The target is YhgD, an uncharacterized helix-turn-helix transcriptional regulator from Bacillus subtilis.

Target sequence: MSIDRKKLILEAATKSFTQFGYKATTMDLVAKLANVGKGTIYTFFKNKEELFDEIFTTLLKEMKQKADEAMEPSLPFHENVHRALFAILEFRKTHQLTIKIFQENAEIGTMAVQEVIQKMERSILSYIKSKIEDGIKSGAIKPCDPELTAFVMLKLYIALIFDWEKQHPPLDKETIAGLLELYVVKGLSAN

Starting minibinder, 88 residues: MSRKEELKELIKQARALRDRMEKRGSVTEEDEREFRRILFRLMELLDEDDDDDDEEESEALSEEATPVLKGLFNTYFRLKYGDYDKNQ

A model of the two together, with the target as the first chain:
Amino acid sequence: MSIDRKKLILEAATKSFTQFGYKATTMDLVAKLANVGKGTIYTFFKNKEELFDEIFTTLLKEMKQKADEAMEPSLPFHENVHRALFAILEFRKTHQLTIKIFQENAEIGTMAVQEVIQKMERSILSYIKSKIEDGIKSGAIKPCDPELTAFVMLKLYIALIFDWEKQHPPLDKETIAGLLELYVVKGLSAN
Amino acid sequence: MSRKEELKELIKQARALRDRMEKRGSVTEEDEREFRRILFRLMELLDEDDDDDDEEESEALSEEATPVLKGLFNTYFRLKYGDYDKNQ
Repeated sequence: MSIDRKKLILEAATKSFTQFGYKATTMDLVAKLANVGKGTIYTFFKNKEELFDEIFTTLLKEMKQKADEAMEPSLPFHENVHRALFAILEFRKTHQLTIKIFQENAEIGTMAVQEVIQKMERSILSYIKSKIEDGIKSGAIKPCDPELTAFVMLKLYIALIFDWEKQHPPLDKETIAGLLELYVVKGLSAN
Repeated sequence: MSRKEELKELIKQARALRDRMEKRGSVTEEDEREFRRILFRLMELLDEDDDDDDEEESEALSEEATPVLKGLFNTYFRLKYGDYDKNQ
């Protein structure tokens, strides 16, 4: 009973945030779309910020799950880092809610949207940092600063997946894997 | 135009827009502008229903408008975005 109504509210809110963004979505609109009473929505969520935060937290869990699913324990460390980063950024590139979040930030700079973008970046960095720490412990990679390395790897993939495409045809997954091999695993030096 | 007259007109427009989009199977840029105008104006009028002198007719129109608004939104969203398996 109440579980079904909370789910309906979350579904309606997700669609409204996706279509209209954070600023234009109201609790009353979500209640109408979910077919629940004005007072009923507040029994589940105190305000729009709480509703948005729960939806966004679920989105981050989905993103992490896509990264986990892309990796295979039998593969080399660097291939798994590639698979995780590509899955994370492909999720960001194609998920309609994340597309709208970045559009709203670019167009009007809504503070709540800026906060969740920063939370997303911190969550991604923490995830990659954890994988780098595991690789150091297992001996798969040399000792390094895990936080700095995660930062560099994320920026590299953002540049390859998003920034390159602004003026060039998109790079596919296999091409990006080859660049990781060249730049990071082997190095450019002829020696 | 009175609140009640405008609400009746918007309900009619919402149904007509929904029917056009369903028959075509797609949404145009003009459909998106009309969808936004109709939906948010309906929301504004529904928020004002407590001030009406004719409570019985206003309440009936508000009850009619809610499923119309939901139906318009759901049709628009489906045609624009299709099914989400990873967001649902």

The site is mostly helical. Target Phe20, Leu29 and Leu33 form a hydrophobic patch, bordered by polar Gln19 and charged Lys15, Asp28 and Lys32. The binder covers it with helices 2 and 3, while its tail loop reaches target Gln96. All structures and binding outcomes here are computed predictions, not assay results.

Each trial makes replacements in the baseline, the best binder so far.

Problem: Does Arg36Asn/Phe40Leu/Lys70Arg/Tyr76Phe gain or lose affinity?

Solution: It gains predicted affinity and becomes the baseline. On helix 2, Asn36 hydrogen-bonds to target Gln19. On helix 3, Arg70 hydrogen-bonds to target Asn35 and the Lys32 backbone, where lysine only rested against Leu33. Leu40 and Phe76 still touch target Phe20 and Gln19, respectively. The new bonds plausibly help, though no replacement is isolated.

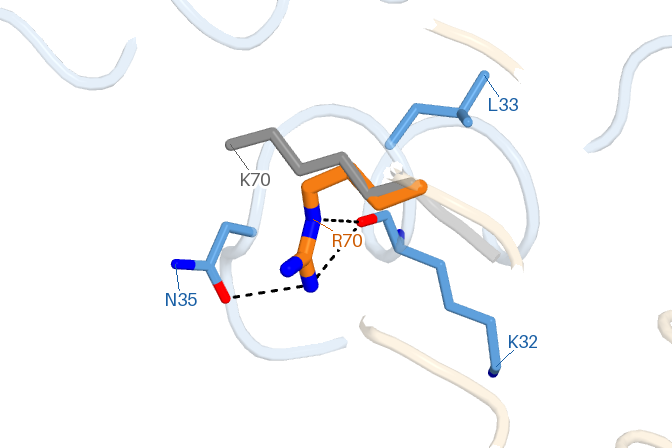
Lys70Arg beside target Lys32, Leu33 and Asn35, with the old side chain gray, the new orange and target residues blue. The close-ups each come from a single predicted structure, whose polar contacts are dashed; the text counts only contacts that most of the models share.

Problem: What does Met43Tyr/Phe73Ser/Tyr84Asn do to binding?

Solution: It greatly weakens predicted binding, leaving no reliable pose. Binder Phe73 lay against target Lys15, Phe20 and Leu33, a surface that small, polar serine probably cannot cover.

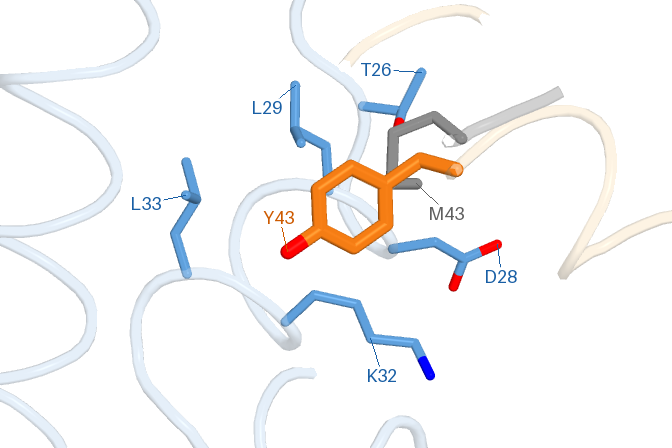
Met43Tyr near target Asp28, Leu29 and Lys32.

Problem: Assume Arg70Ala/Phe77Gln/Tyr81Asn is introduced. Is binding predicted to drop?

Solution: Yes, steeply, and the binder's placement becomes uncertain. Alanine cannot make arginine's side-chain hydrogen bonds, and helix 3 loses rings that covered target Lys15, Thr18 and Gln96.

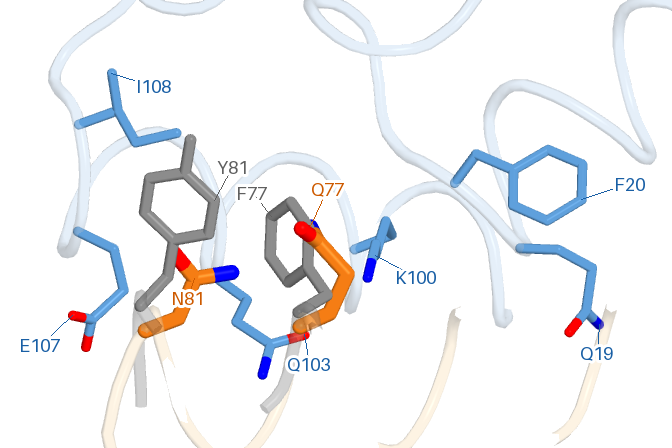
Tyr81Asn/Phe77Gln near target Gln19, Phe20 and Lys100, with the old binder overlaid on the new pose.

Problem: True or false: Phe35Thr/Leu69Thr/Arg70His/Gln88Arg would boost affinity?

Solution: False; predicted affinity falls sharply. Thr35 gives up phenylalanine's packing against target Gln19 and Phe20, and His70 lacks arginine's hydrogen bonds. A salt bridge from Arg88 to target Glu62 apparently cannot compensate.

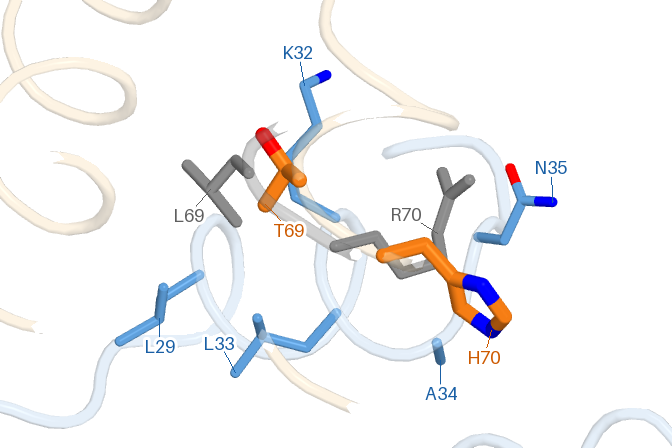
Arg70His/Leu69Thr near target Lys32, Leu33 and Asn35.

Problem: Does Asn36His/Lys80Asn/Tyr81Ser/Tyr84Leu make a better or a worse binder?

Solution: A much worse one is predicted, with no dependable pose. Binder Asn36 and Tyr81 both hydrogen-bonded to target Gln19, so replacing them together may remove a polar anchor.

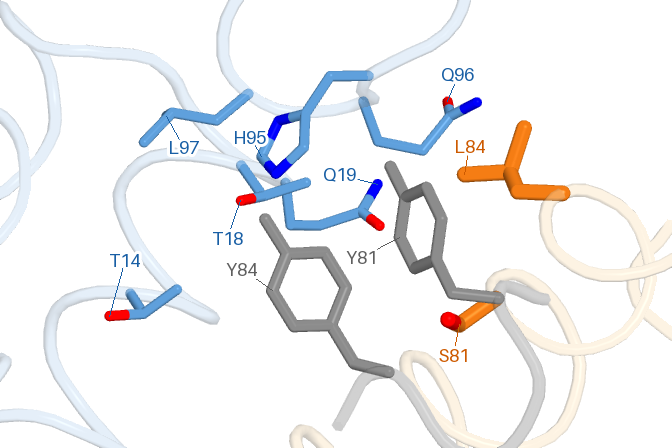
Tyr81Ser/Tyr84Leu near target Thr18, Gln19 and Gln96.

Problem: Is affinity gained or lost with Leu40Asn/Phe73Tyr/Phe77Leu?

Solution: Much predicted affinity is lost, and the docking is unclear. Binder positions 40 and 73 both touched target Phe20, where burying new polar groups could be costly.

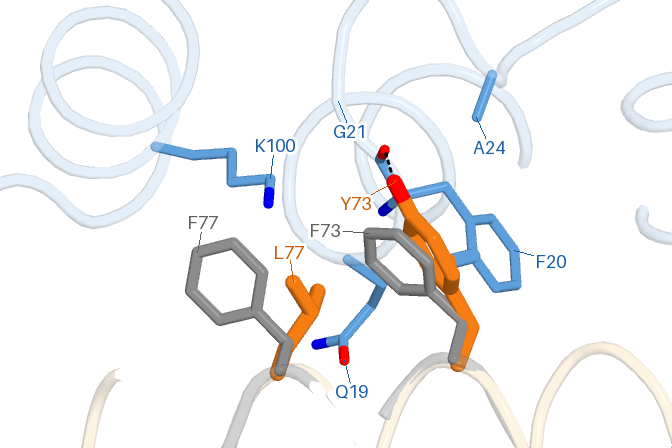
Phe73Tyr/Phe77Leu near target Gln19 and Phe20, with the old binder overlaid on the new pose.

Problem: How does Phe73Asp/Phe77Tyr/Tyr84Asn affect binding?

Solution: Modelled binding weakens severely, and no convincing complex forms. Asp73 would put a charge against hydrophobic target Phe20 and Leu33, a likely contributor.

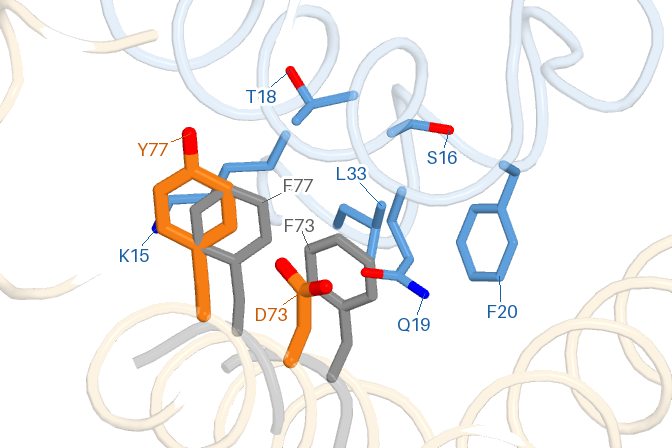
Phe73Asp/Phe77Tyr near target Lys15, Phe20 and Leu33.

Problem: With Asn36Arg/Arg70Glu/Phe77Leu/Tyr81Phe in place, is binding expected to fall?

Solution: Yes, it is predicted to plunge, with no trustworthy pose. The binder side chains that hydrogen-bonded to target Gln19, Lys32 and Asn35 change together, perhaps loosening both edges of the patch.

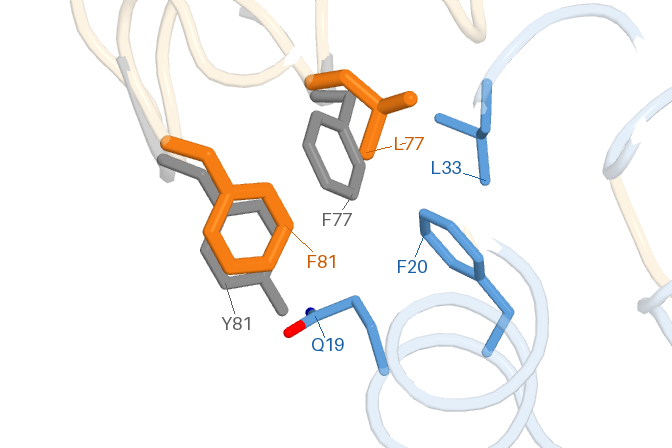
Phe77Leu/Tyr81Phe near target Gln19, Phe20 and Leu33, with the old binder overlaid on the new pose.

Problem: True or false: Phe35His/Leu42Met/Met43Ala/Tyr84Trp would raise affinity?

Solution: True, predicted affinity rises slightly, and this becomes the baseline. In the tail, the larger Trp84 keeps target Gln96 and adds Thr14, Lys15 and Thr18. His35 retains target Phe20, while Met42 makes no steady contact. Ala43 sheds most of methionine's packing, but nearby binder Asp47 gains a salt bridge to target Lys32, possibly offsetting that loss.

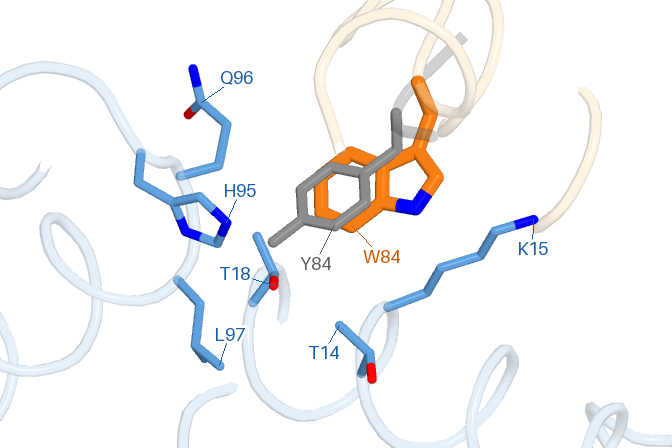
Tyr84Trp near target Thr14, Lys15, Thr18 and Gln96.

Problem: Is the binder better or worse with Leu40Gln/Arg70Glu/Phe73Leu?

Solution: Far worse in the prediction, which cannot place it reliably. Glutamate cannot donate arginine's hydrogen bond to the target Lys32 backbone, and the other replacements probably thin the hydrophobic cover over target Phe20.

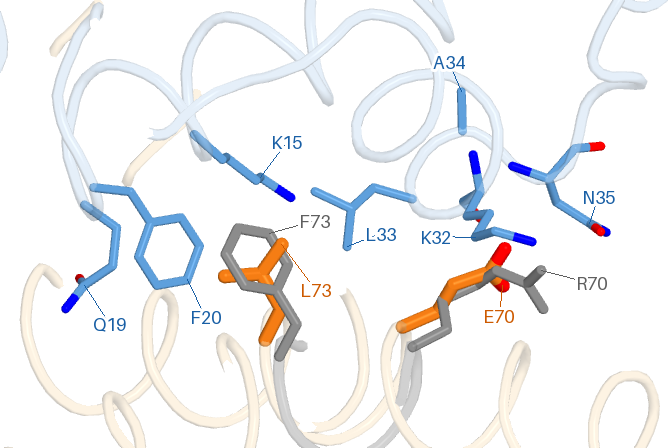
Arg70Glu/Phe73Leu near target Phe20, Lys32 and Asn35.

Problem: Does His35Gln/Asp47Arg/Phe77Tyr/Tyr81Glu gain or lose affinity?

Solution: It loses predicted affinity heavily. Reversing the charge at binder position 47 breaks the salt bridge to target Lys32, and Glu81 drops the hydrogen bond to target Gln19. Binder Gln35 grazes the surface, and Trp84 loses most of its packing.

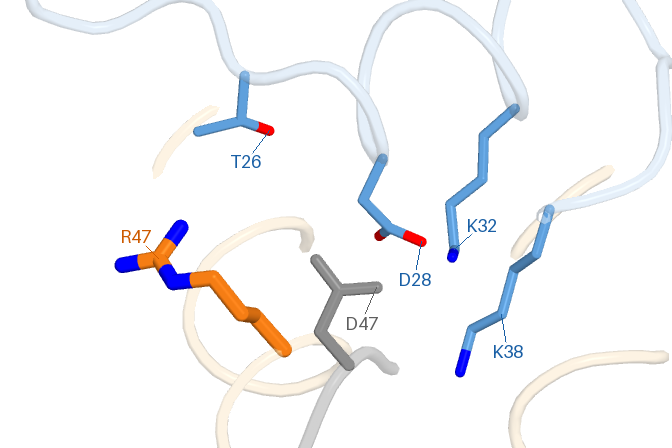
Asp47Arg near target Thr26, Asp28, Lys32 and Lys38.

Problem: What does Arg70Glu/Phe73Leu/Trp84Tyr do to binding?

Solution: Computed binding becomes much weaker. Glu70 loses arginine's hydrogen bonds, Leu73 no longer reaches target Phe20, and binder Tyr81 loses its bond to target Gln19. Tyr84 does hydrogen-bond to target Thr18, seemingly too little in return.

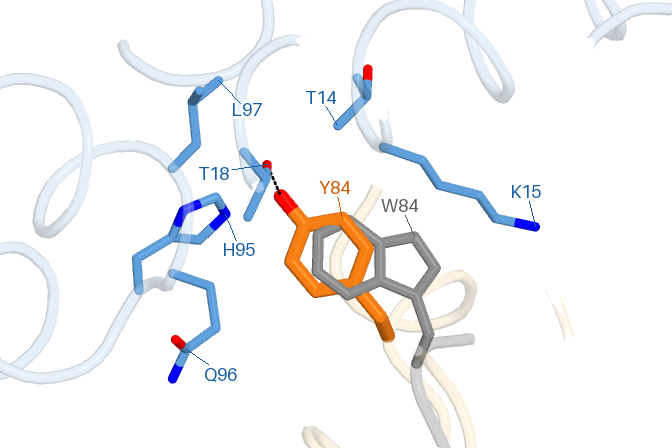
Trp84Tyr near target Thr14, Thr18 and Gln96.

Problem: Suppose Ala43Glu/Asp47Gln/Arg70His/Phe76Met is introduced. Does binding drop?

Solution: Yes, it is predicted to drop. Glu43 takes over the salt bridge to target Lys32 but sits near the like-charged Asp28. Gln47 hydrogen-bonds to target Lys38, and His70 trades arginine's bonds for one to the target Leu33 backbone. These mixed changes do not clearly explain the decline.

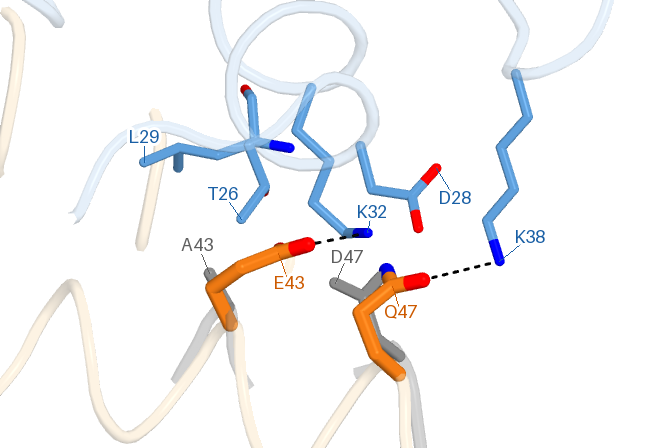
Ala43Glu/Asp47Gln near target Asp28, Lys32 and Lys38.

Problem: True or false: Asn36Arg/Glu63Asp/Val68Ile/Phe77Leu would improve affinity?

Solution: False; modelled affinity goes far down. Arg36 approaches the similarly positive target Lys100, and binder positions 36 and 81 both stop hydrogen-bonding to target Gln19. Leu77 still touches target Lys15, while binder Asp63 and Ile68 have no lasting contacts.

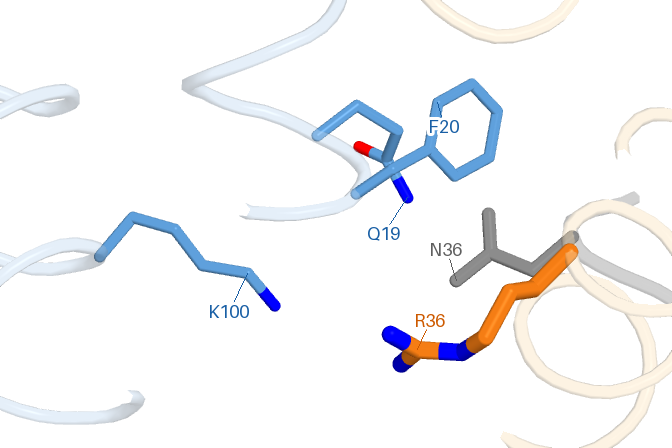
Asn36Arg near target Gln19, Phe20 and Lys100.

Problem: Would Asn36Arg/Leu40Phe/Ala43Met/Arg70Gly give a better or a worse binder?

Solution: Neither; predicted binding is comparable, so the baseline stays. The hydrogen bonds from binder positions 36 and 70 vanish, as does the Asp47 salt bridge. However, the larger Phe40 and Met43 both cover target Leu29, suggesting that hydrophobic packing can stand in for polar contacts.

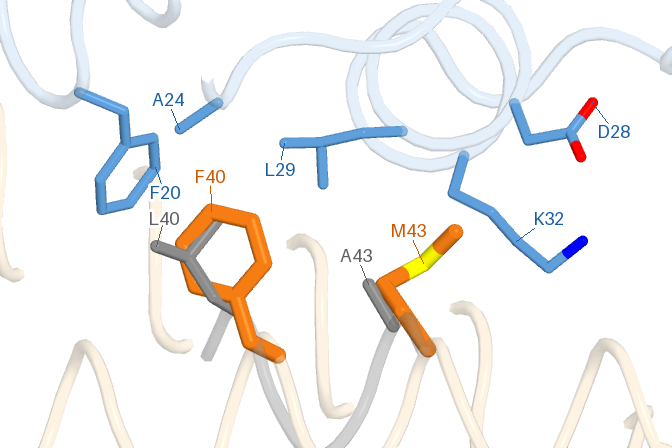
Leu40Phe/Ala43Met near target Phe20, Ala24 and Leu29.

Problem: Is affinity gained or lost with His35Tyr/Arg70Thr/Phe76His/Trp84Leu?

Solution: A large loss is predicted. Tyr35 and His76 gain hydrogen bonds to target Gln19, but binder Glu32 and Asn36 lose theirs. Short Thr70 only brushes the target, and Leu84 leaves target Thr18 and Gln96.

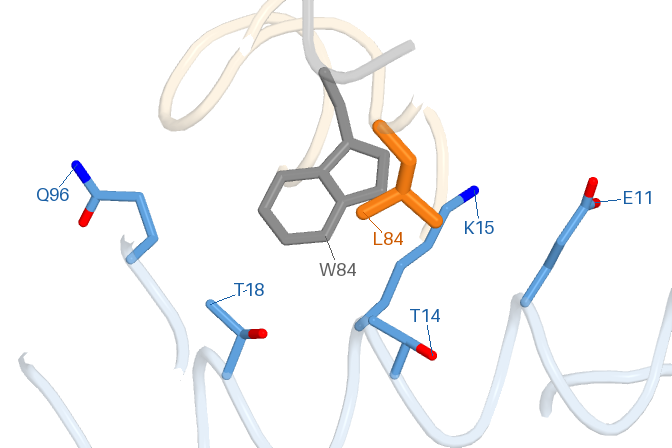
Trp84Leu near target Glu11, Thr14 and Lys15.

Problem: How does Ser2Thr/Arg78Gly/Trp84Phe affect binding?

Solution: It slightly strengthens predicted binding and is carried forward. Phe84 keeps a ring against target Thr14, Thr18 and Gln96, while binder Arg70, Phe73 and Gln88 gain packing. Binder positions 2 and 78 have no steady target contact before or after, though they could act indirectly.

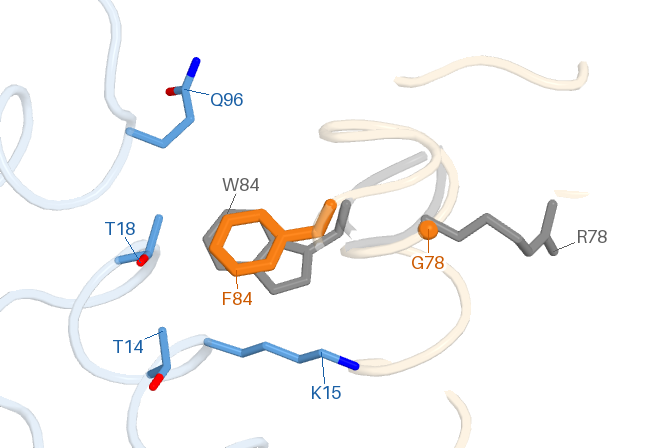
Trp84Phe/Arg78Gly with target Thr14, Thr18 and Gln96.

Problem: Assume Thr2Ser/Phe77Leu/Phe84Tyr is introduced. Is binding expected to drop?

Solution: Yes, a drop is predicted. Leu77 still meets target Lys15, but Tyr84 loses its hold on target Thr14, Thr18 and Gln96. Tyrosine has packed there before, so its hydroxyl alone may not be responsible.

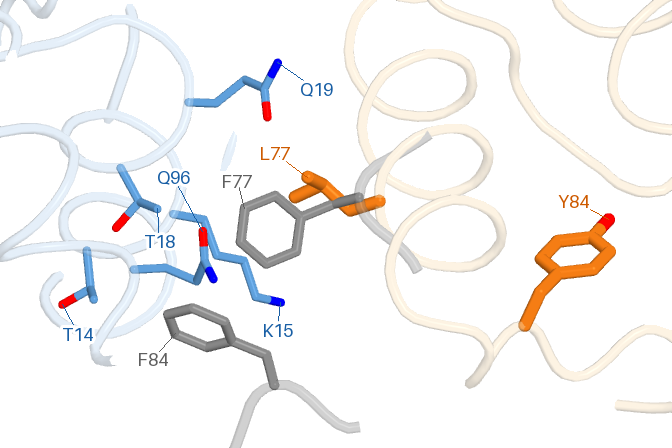
Phe77Leu/Phe84Tyr near target Lys15, Thr18 and Gln96.

Problem: True or false: Glu32Leu/Arg70Glu/Phe77Leu would boost affinity?

Solution: False; predicted affinity falls steeply, and the pose is unresolved. Leucine cannot keep binder Glu32's hydrogen bond to target Gln19, and Glu70 probably forfeits arginine's bonds across the patch.

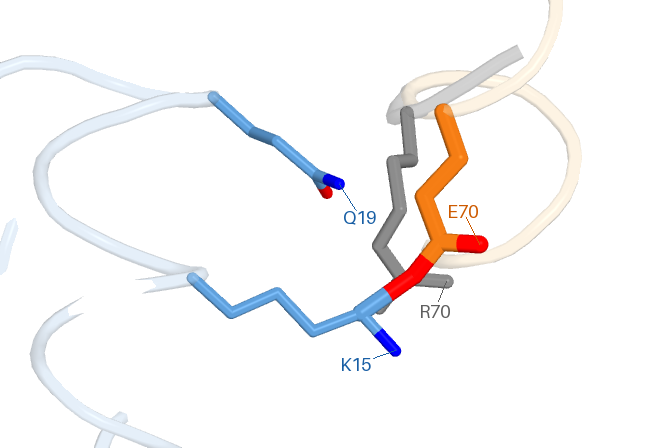
Arg70Glu with target Lys15 and Gln19, the old binder overlaid on the new pose.

The best design comes from the Ser2Thr/Arg78Gly/Trp84Phe trial and is predicted to bind far better than the start. Altogether it carries Ser2Thr/Phe35His/Arg36Asn/Phe40Leu/Leu42Met/Met43Ala/Lys70Arg/Tyr76Phe/Arg78Gly/Tyr84Phe.

Final sequence: MTRKEELKELIKQARALRDRMEKRGSVTEEDEREHNRILLRMAELLDEDDDDDDEEESEALSEEATPVLRGLFNTFFGLKYGDFDKNQ

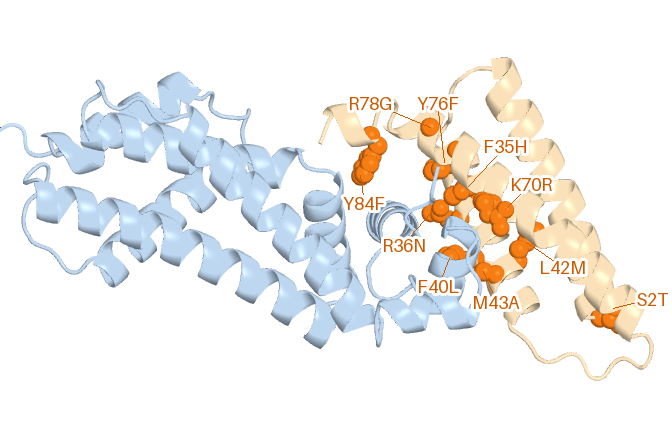
The final complex, with the target pale blue, the binder pale orange and side chains that differ from the start as orange spheres.

So what does YhgD want? Replacements always came in groups, so individual preferences are inferences. The predictions favor covering target Phe20 with binder Phe73, Leu39, a ring at 35 and a hydrophobic residue at 40. Around that core, they favor hydrogen bonds to target Gln19 from binder Glu32, Asn36, Lys80 and Tyr81, with Phe77 against target Lys15.

At the edges, they favor binder Asp47 facing target Lys32 and Lys38, and phenylalanine or tryptophan at 84 against target Thr14, Thr18 and Gln96. Binder Arg70 suits target Asn35 and the Lys32 backbone, although extra packing on helix 2 may compensate for its absence.

The predictions argue against glutamate at binder position 70 and against replacing Phe73, Phe77 or Tyr81: every variant containing one of those changes fared worse.